Student: The target is an acyl carrier protein from Pseudomonadota: METLNSVKAILGTTLHLGDRIESLTPDSQLLGAIPELDSMAVVSLITSLEEHYGFAIDDDEISADTFATLGSLVDFVDRKLAS

The starting nanobody, numbered sequentially rather than by an antibody scheme, is: DVQLVESGGGLVQPGGSLRLSCAASGFTFSSYTMGWFRQAPGKEREFIGAISGSGGSTYYAISERGRFTISRDNSKNTLYLQMNSLRPEDTAVYYCAAINLNGVYVSLRFLYQYWGQGTLVTVSS

Here is the predicted structure of the unmutated complex.
């Protein structure tokens, strides 16, 4: 729950979604469904996650599946925090 | 209307060389990092390398071991891949692609916005 809320906040800020962020759930699709999430936005999101949580994300740790849904992104962050 | 069109593929013997070209139109070519990818039958599309919009930085997949050289000519909106010492394992469809960013994530194929249709390279005796 805390990871979900923090990731939602970072996503909403990074993509400038305003009130639209409040309707997102773990099942909500991201990559391909939110036009604001383009390649530059993905890089900005990765950078914001690294700064917020204090971990490093390597190229080989991420894929399209990582950004498929809000839930998959949250799961990725949880895995990074547990390692 | 963005277009990327690869050319220069064909049949080549082991040890041979090929130079692939990618003609770009419909976007500001010099603002985009350009990448080369390939897909062998039954395999996923793999990163070969990329070159920054200015041409000042190049990035190569470690598997290439110095046999391939990426270059670009921004005055002609053209990306090149020089392939030397070709092996049967290099048989694949070769794709050029464009991404509007610079930096470490240029190897990630899911971030590339524009793709060519590919050119077939067959390395066989």
């Amino acid at each position: 729950m805390e990871t979900l809320n923090s990731v939602k906040a970072i996503l909403g800020t990074t993509l400038h979604l305003g009130d639209r962020i409040e309707s997102l759930t773990p099942d909500s699709q991201l990559l391909g469904a939110i036009p604001e999430l383009d390649s530059m936005a993905v890089v900005s999101l990765i950078t914001s996650l690294e700064e917020h949580y204090g971990f490093a994300i390597d190229d080989d740790e991420i894929s399209a599946d990582t950004f498929a849904t809000l839930g998959s992104l949250v799961d990725f962050v949880d895995r990074k925090l547990a390692s | 209307d963005v277009q990327l069109v690869e050319s220069g593929g064909g049949l080549v013997q082991p040890g041979g060389s090929l130079r692939l070209s990618c003609a770009a139109s419909g976007f500001t070519f010099s603002s985009y990092t350009m990448g080369w990818f390939r897909q062998a039958p039954g395999k996923e599309r793999e990163f070969i390398g990329a070159i920054s919009g200015s041409g000042g930085s190049t990035y190569y997949a470690i598997s290439e071991r110095g046999r391939f050289t990426i270059s670009r000519d921004n005055s002609k909106n053209t990306l090149y891949l020089q392939m030397n010492s070709l092996r049967p394992e290099d048989t694949a469809v070769y794709y050029c692609a464009a991404i509007n960013l610079n930096g470490v994530y240029v190897s990630l194929r899911f971030l590339y916005q524009y793709w060519g249709q590919g050119t077939l390279v067959t390395v066989s005796s």

Tutor: All structures and binding changes here come from a computational model, not from measurement.

Student: The first round makes S107R in the binder's CDR3 loop. What happens?

Tutor: It is predicted to be tolerated, with no real gain, so the start remains the incumbent. Ser107 only grazes the target's Asp59, while arginine rests against it and forms a salt bridge. The cost of ordering and desolvating a long side chain may cancel the attraction.

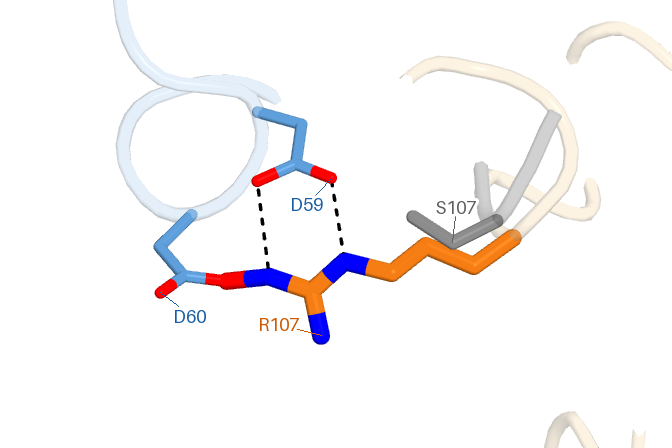
S107R near target Asp59 and Asp60, with the old side chain gray, the new one orange and target residues blue. Throughout, dashed lines are the polar contacts of just the one model drawn; a bond that most other predictions lack is treated as absent in the text.

Student: What about I99A and Q113D together, both in CDR3?

Tutor: The pair is predicted to stabilize the complex and becomes the incumbent. Gln113 hardly reaches the target's Ser39, but Asp113 sits against it, hydrogen bonding to its side chain and backbone. Ala99 largely gives up isoleucine's contact with that serine. Elsewhere, the binder's Asn100 backbone bonds to Ser39, its Tyr105 bonds to the target's Ile57 backbone, and nearby packing shifts. Neither change can take the credit alone.

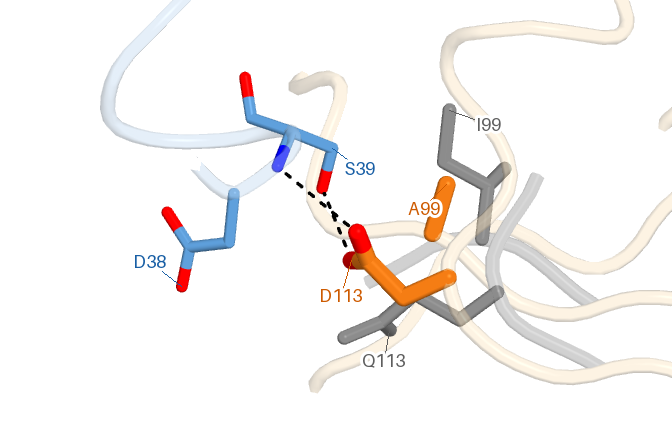
Q113D and I99A beside target Asp38 and Ser39.

Student: And L101V with D113N, in the same loop?

Tutor: Together they are predicted to be damaging. Val101 meets the target's Ser39 more closely than leucine does, but Asn113 keeps only the bond to the serine's side chain, and the binder's Asn100 loses its bond too. New contacts elsewhere apparently don't compensate, though either change could be responsible.

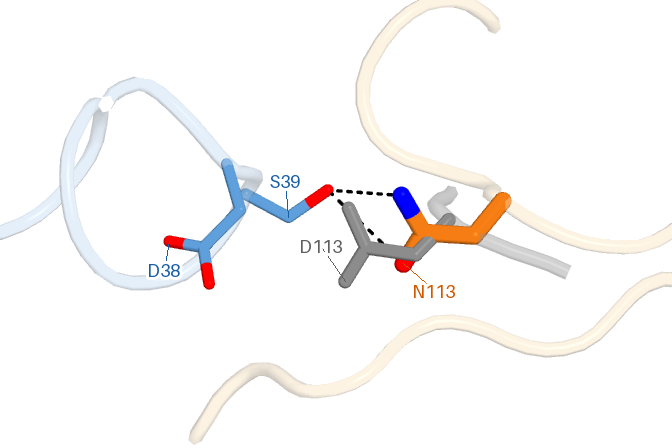
D113N with target Asp38 and Ser39.

Student: How does A99L fare?

Tutor: It is predicted to destabilize the complex, so alanine stays. Both side chains merely brush the target's Ser39. With leucine, the loop gains some packing but loses the hydrogen bonds from its Asn100 and Tyr105, suggesting that bulk here displaces it.

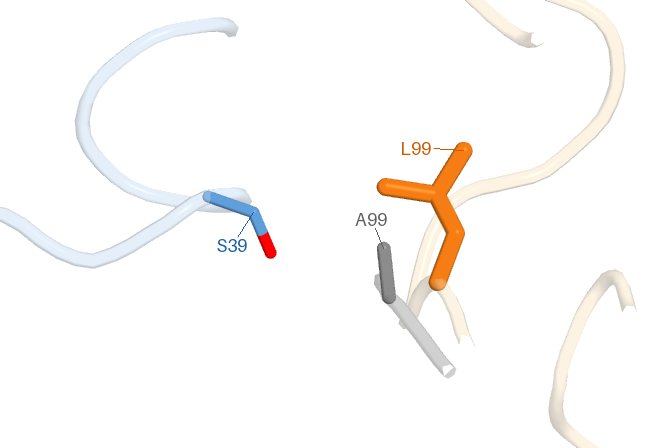
A99L next to target Ser39.

Student: What does Y105L do, in the middle of CDR3?

Tutor: The change is predicted to be damaging. Tyr105 lies against the target's Ile46, Asp59 and Ile62 and bonds to the Ile57 backbone. Leucine, shorter and without a polar tip, contacts only target Val43. Some bonds to target Ser39 disappear as well.

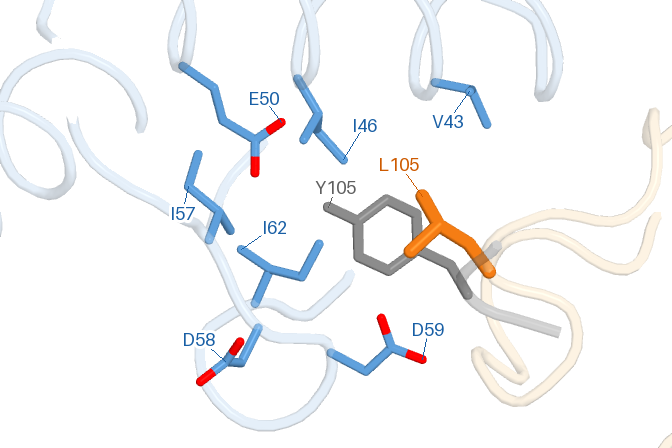
Y105L among target Val43, Ile46, Ile57, Asp59 and Ile62.

Student: And L111V, further along the loop?

Tutor: That is predicted to destabilize the complex severely. Leu111 rests on Val42 in a target helix. Valine may be too short to reach it, but the model finds no reliable binding arrangement to confirm this.

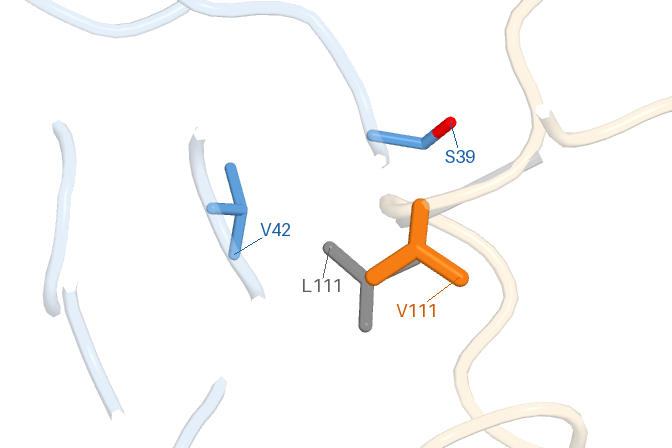
L111V near target Ser39 and Val42.

Student: What about R109S, also in CDR3?

Tutor: It is predicted to be advantageous and joins I99A and Q113D in the incumbent. Neither arginine nor serine touches the target consistently, so the contacts don't explain the gain.

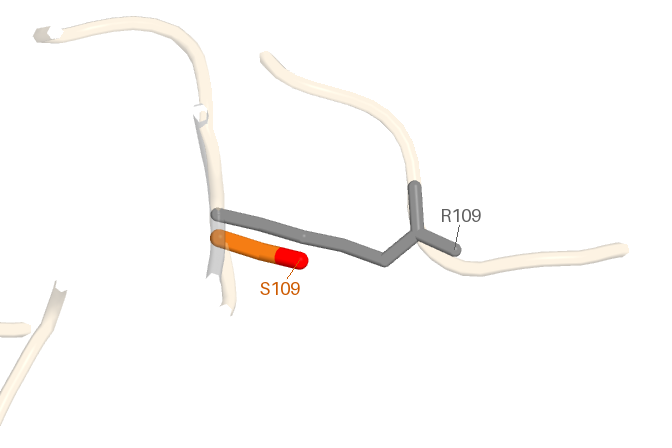
R109S, with no target residue close enough to draw.

Student: How does Y105R compare with that incumbent?

Tutor: Arginine is predicted to stabilize the complex and is carried forward. It keeps tyrosine's bond to the target's Ile57 backbone, trades packing against Ile46, Asp59 and Ile62 for Val43, and forms salt bridges with Glu50 and Asp59. A long, positive side chain seems well matched to this acidic patch. The binder also gains hydrogen bonds from Ser107 to target Asp59 and from the Leu111 backbone to target Ser39.

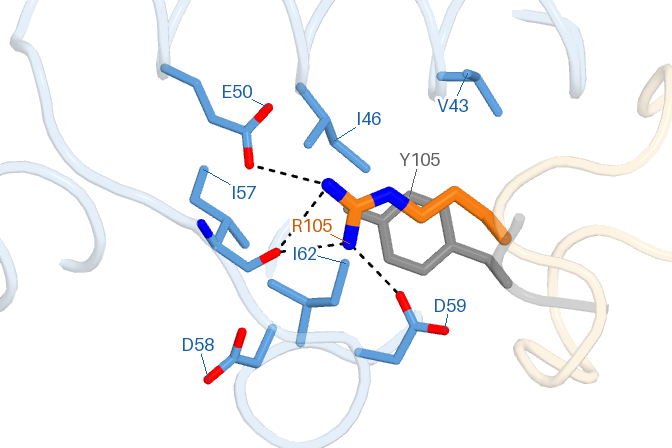
Y105R among target Val43, Glu50, Ile57 and Asp59.

Student: What happens with S31I, in CDR1?

Tutor: The change is predicted to be neutral, and the incumbent stands. Neither residue makes lasting contact with the target, so the added hydrophobic surface presumably has nothing to cover.

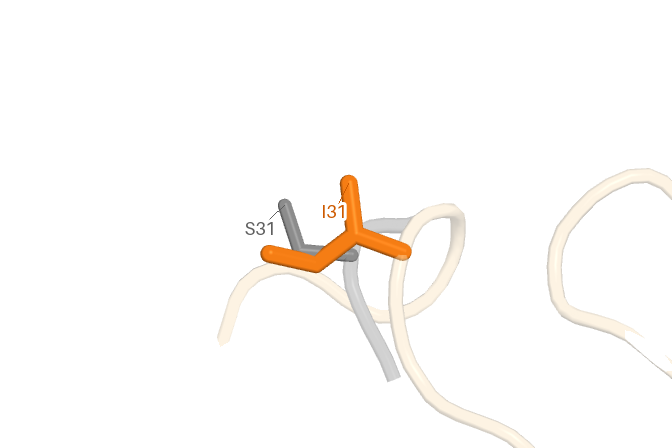
S31I, with no target residue within drawing range.

Student: Back in CDR3, what about F110L?

Tutor: It is predicted to be highly damaging. Phe110 nestles among the target's Leu31, Val42, Ser63, Ala64 and Phe67. Leucine keeps most of these but misses Leu31, and the binder's Arg105 comes away from target Val43. This largely nonpolar pocket probably needs the ring's size and shape.

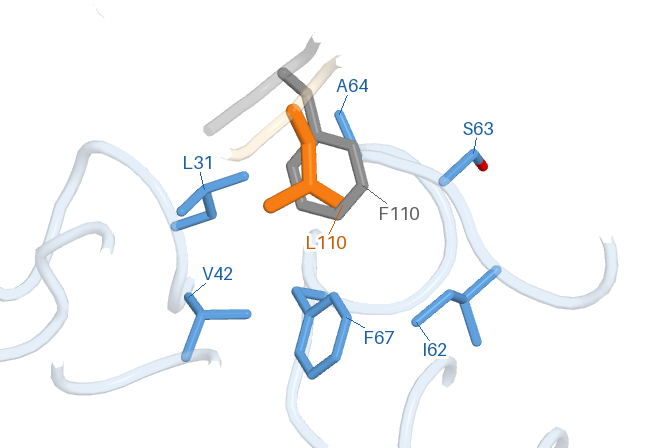
F110L amid target Leu31, Val42, Ser63, Ala64 and Phe67.

Student: And L101F?

Tutor: Phenylalanine here is predicted to destabilize the complex. Leu101 skims the target's Ser39, Met40 and Val43, whereas the ring presses against Ser39 and Met40. Closer contact need not help, and the contacts leave this loss unexplained.

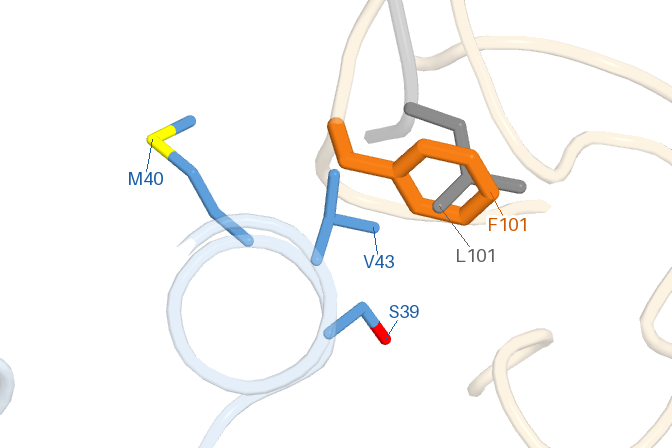
L101F beside target Ser39, Met40 and Val43.

Student: What if a round combines R105W and F110Y?

Tutor: The combination is predicted to be severely damaging. It has no dependable modelled placement, so its contacts are unknown. Tryptophan lacks the charge that pairs with target Glu50 and Asp59, and tyrosine might push a hydroxyl into the nonpolar pocket. Either or both could matter.

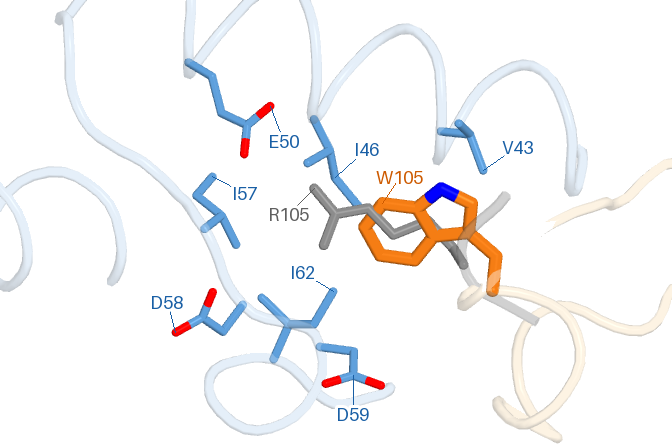
R105W near target Val43, Glu50, Ile57 and Asp59.

Student: How about F110V on its own?

Tutor: Valine is predicted to destabilize the complex greatly. The model cannot place this binder with confidence. As with leucine, a smaller side chain plausibly fails to span the pocket between target Leu31, Val42 and Phe67.

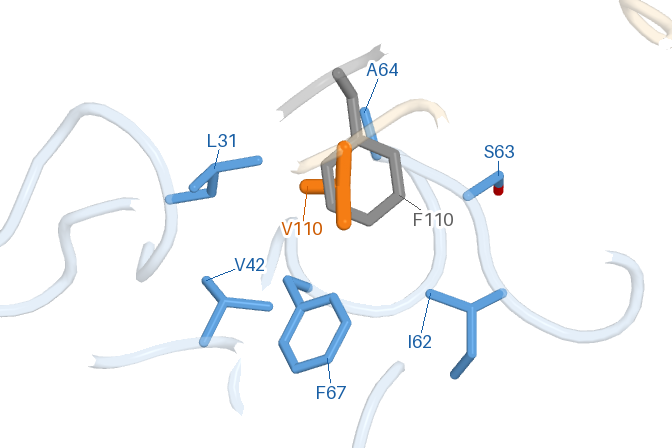
F110V with target Leu31, Val42, Ala64 and Phe67.

Student: What comes of L101I with L108N?

Tutor: They are predicted to be very damaging together. Ile101 sits closer to target Ser39 and Val43. Leu108 covers target Asp59 and Ile62, while asparagine stays on Asp59 and bonds to its backbone but leaves Ile62. The binder's Phe110 also shifts from target Leu31 toward Ile62. Lost hydrophobic packing is a plausible cause, though the changes aren't separated.

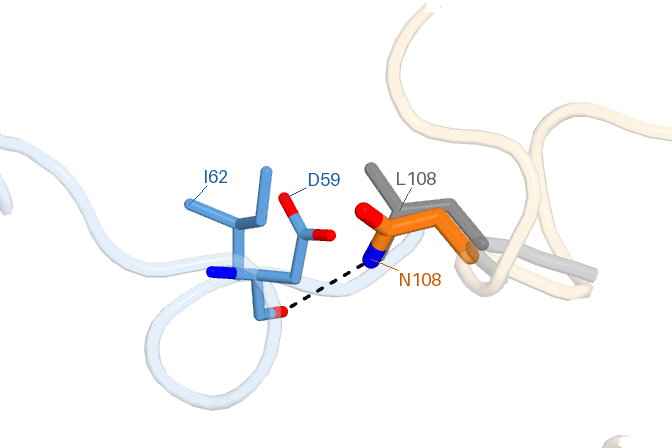
L108N beside target Asp59 and Ile62.

Student: And L111Q?

Tutor: It is predicted to destabilize the complex sharply. Glutamine retains leucine's contacts with target Ser39 and Val42 and even adds a bond to the Ser39 backbone. Burying a polar amide against valine probably costs more than that bond returns.

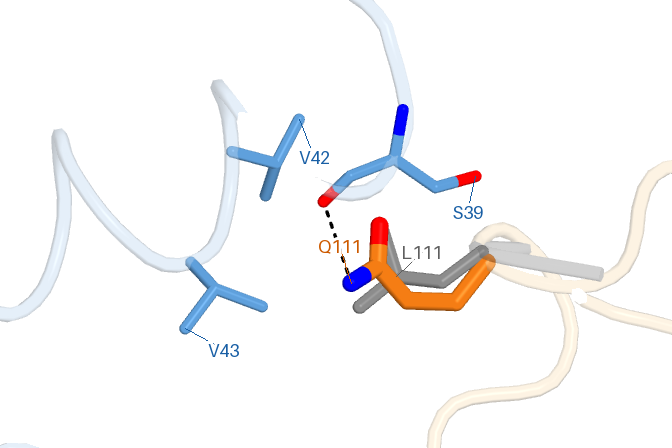
L111Q near target Ser39, Val42 and Val43.

Student: What does R105F do?

Tutor: This change is predicted to be strongly damaging. Phenylalanine lies against target Ile46, Asp59 and Ile62, as tyrosine does, but makes neither arginine's salt bridges nor the Ile57 backbone bond. The binder's Ser107 loses its bond to Asp59, and bonds around target Ser39 rearrange. Packing alone seems insufficient here.

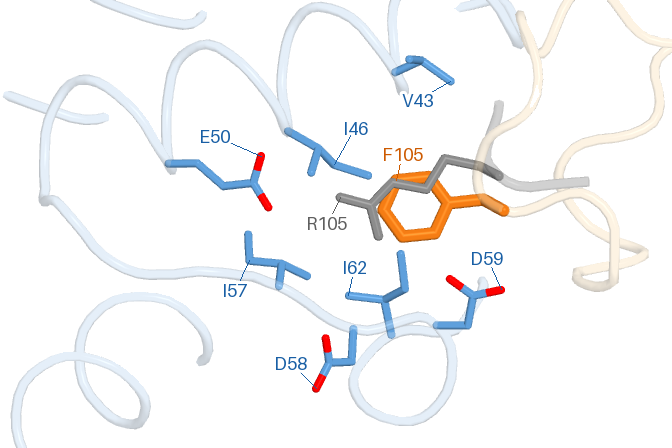
R105F among target Ile46, Glu50, Ile57, Asp59 and Ile62.

Student: Which design is best overall?

Tutor: The incumbent carrying I99A, Y105R, R109S and Q113D. It has a confidently modelled interface and is predicted to form a far more stable complex than the start: DVQLVESGGGLVQPGGSLRLSCAASGFTFSSYTMGWFRQAPGKEREFIGAISGSGGSTYYAISERGRFTISRDNSKNTLYLQMNSLRPEDTAVYYCAAANLNGVRVSLSFLYDYWGQGTLVTVSS

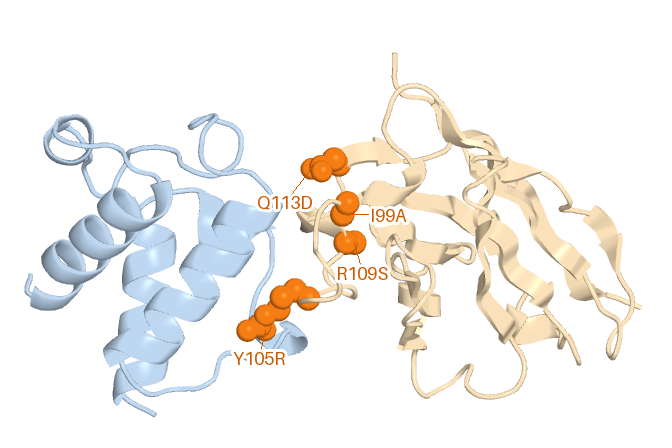
The whole final complex, with the target pale blue, the binder pale orange and side chains that differ from the start as orange spheres.

Student: So what does this target want from a binder?

Tutor: The predictions favor a CDR3 with a hydrophobic core and polar anchors. In the core, Phe110 fills the pocket around target Leu31, Val42 and Phe67, Leu111 covers target Val42, and Leu108 probably helps by covering target Ile62. Among the anchors, Arg105 reaches target Glu50, Asp59 and the Ile57 backbone, supported by Ser107. Asp113 bonds to target Ser39 and is favored alongside a small Ala99, while serine is preferred to arginine at binder position 109 for unclear reasons.

In the binder, the predictions argue against shrinking Phe110, shortening Leu111 or making it polar, putting a purely nonpolar side chain at 105, and adding bulk at 99 or 101. An extra hydrogen bond or salt bridge does not by itself ensure better predicted binding.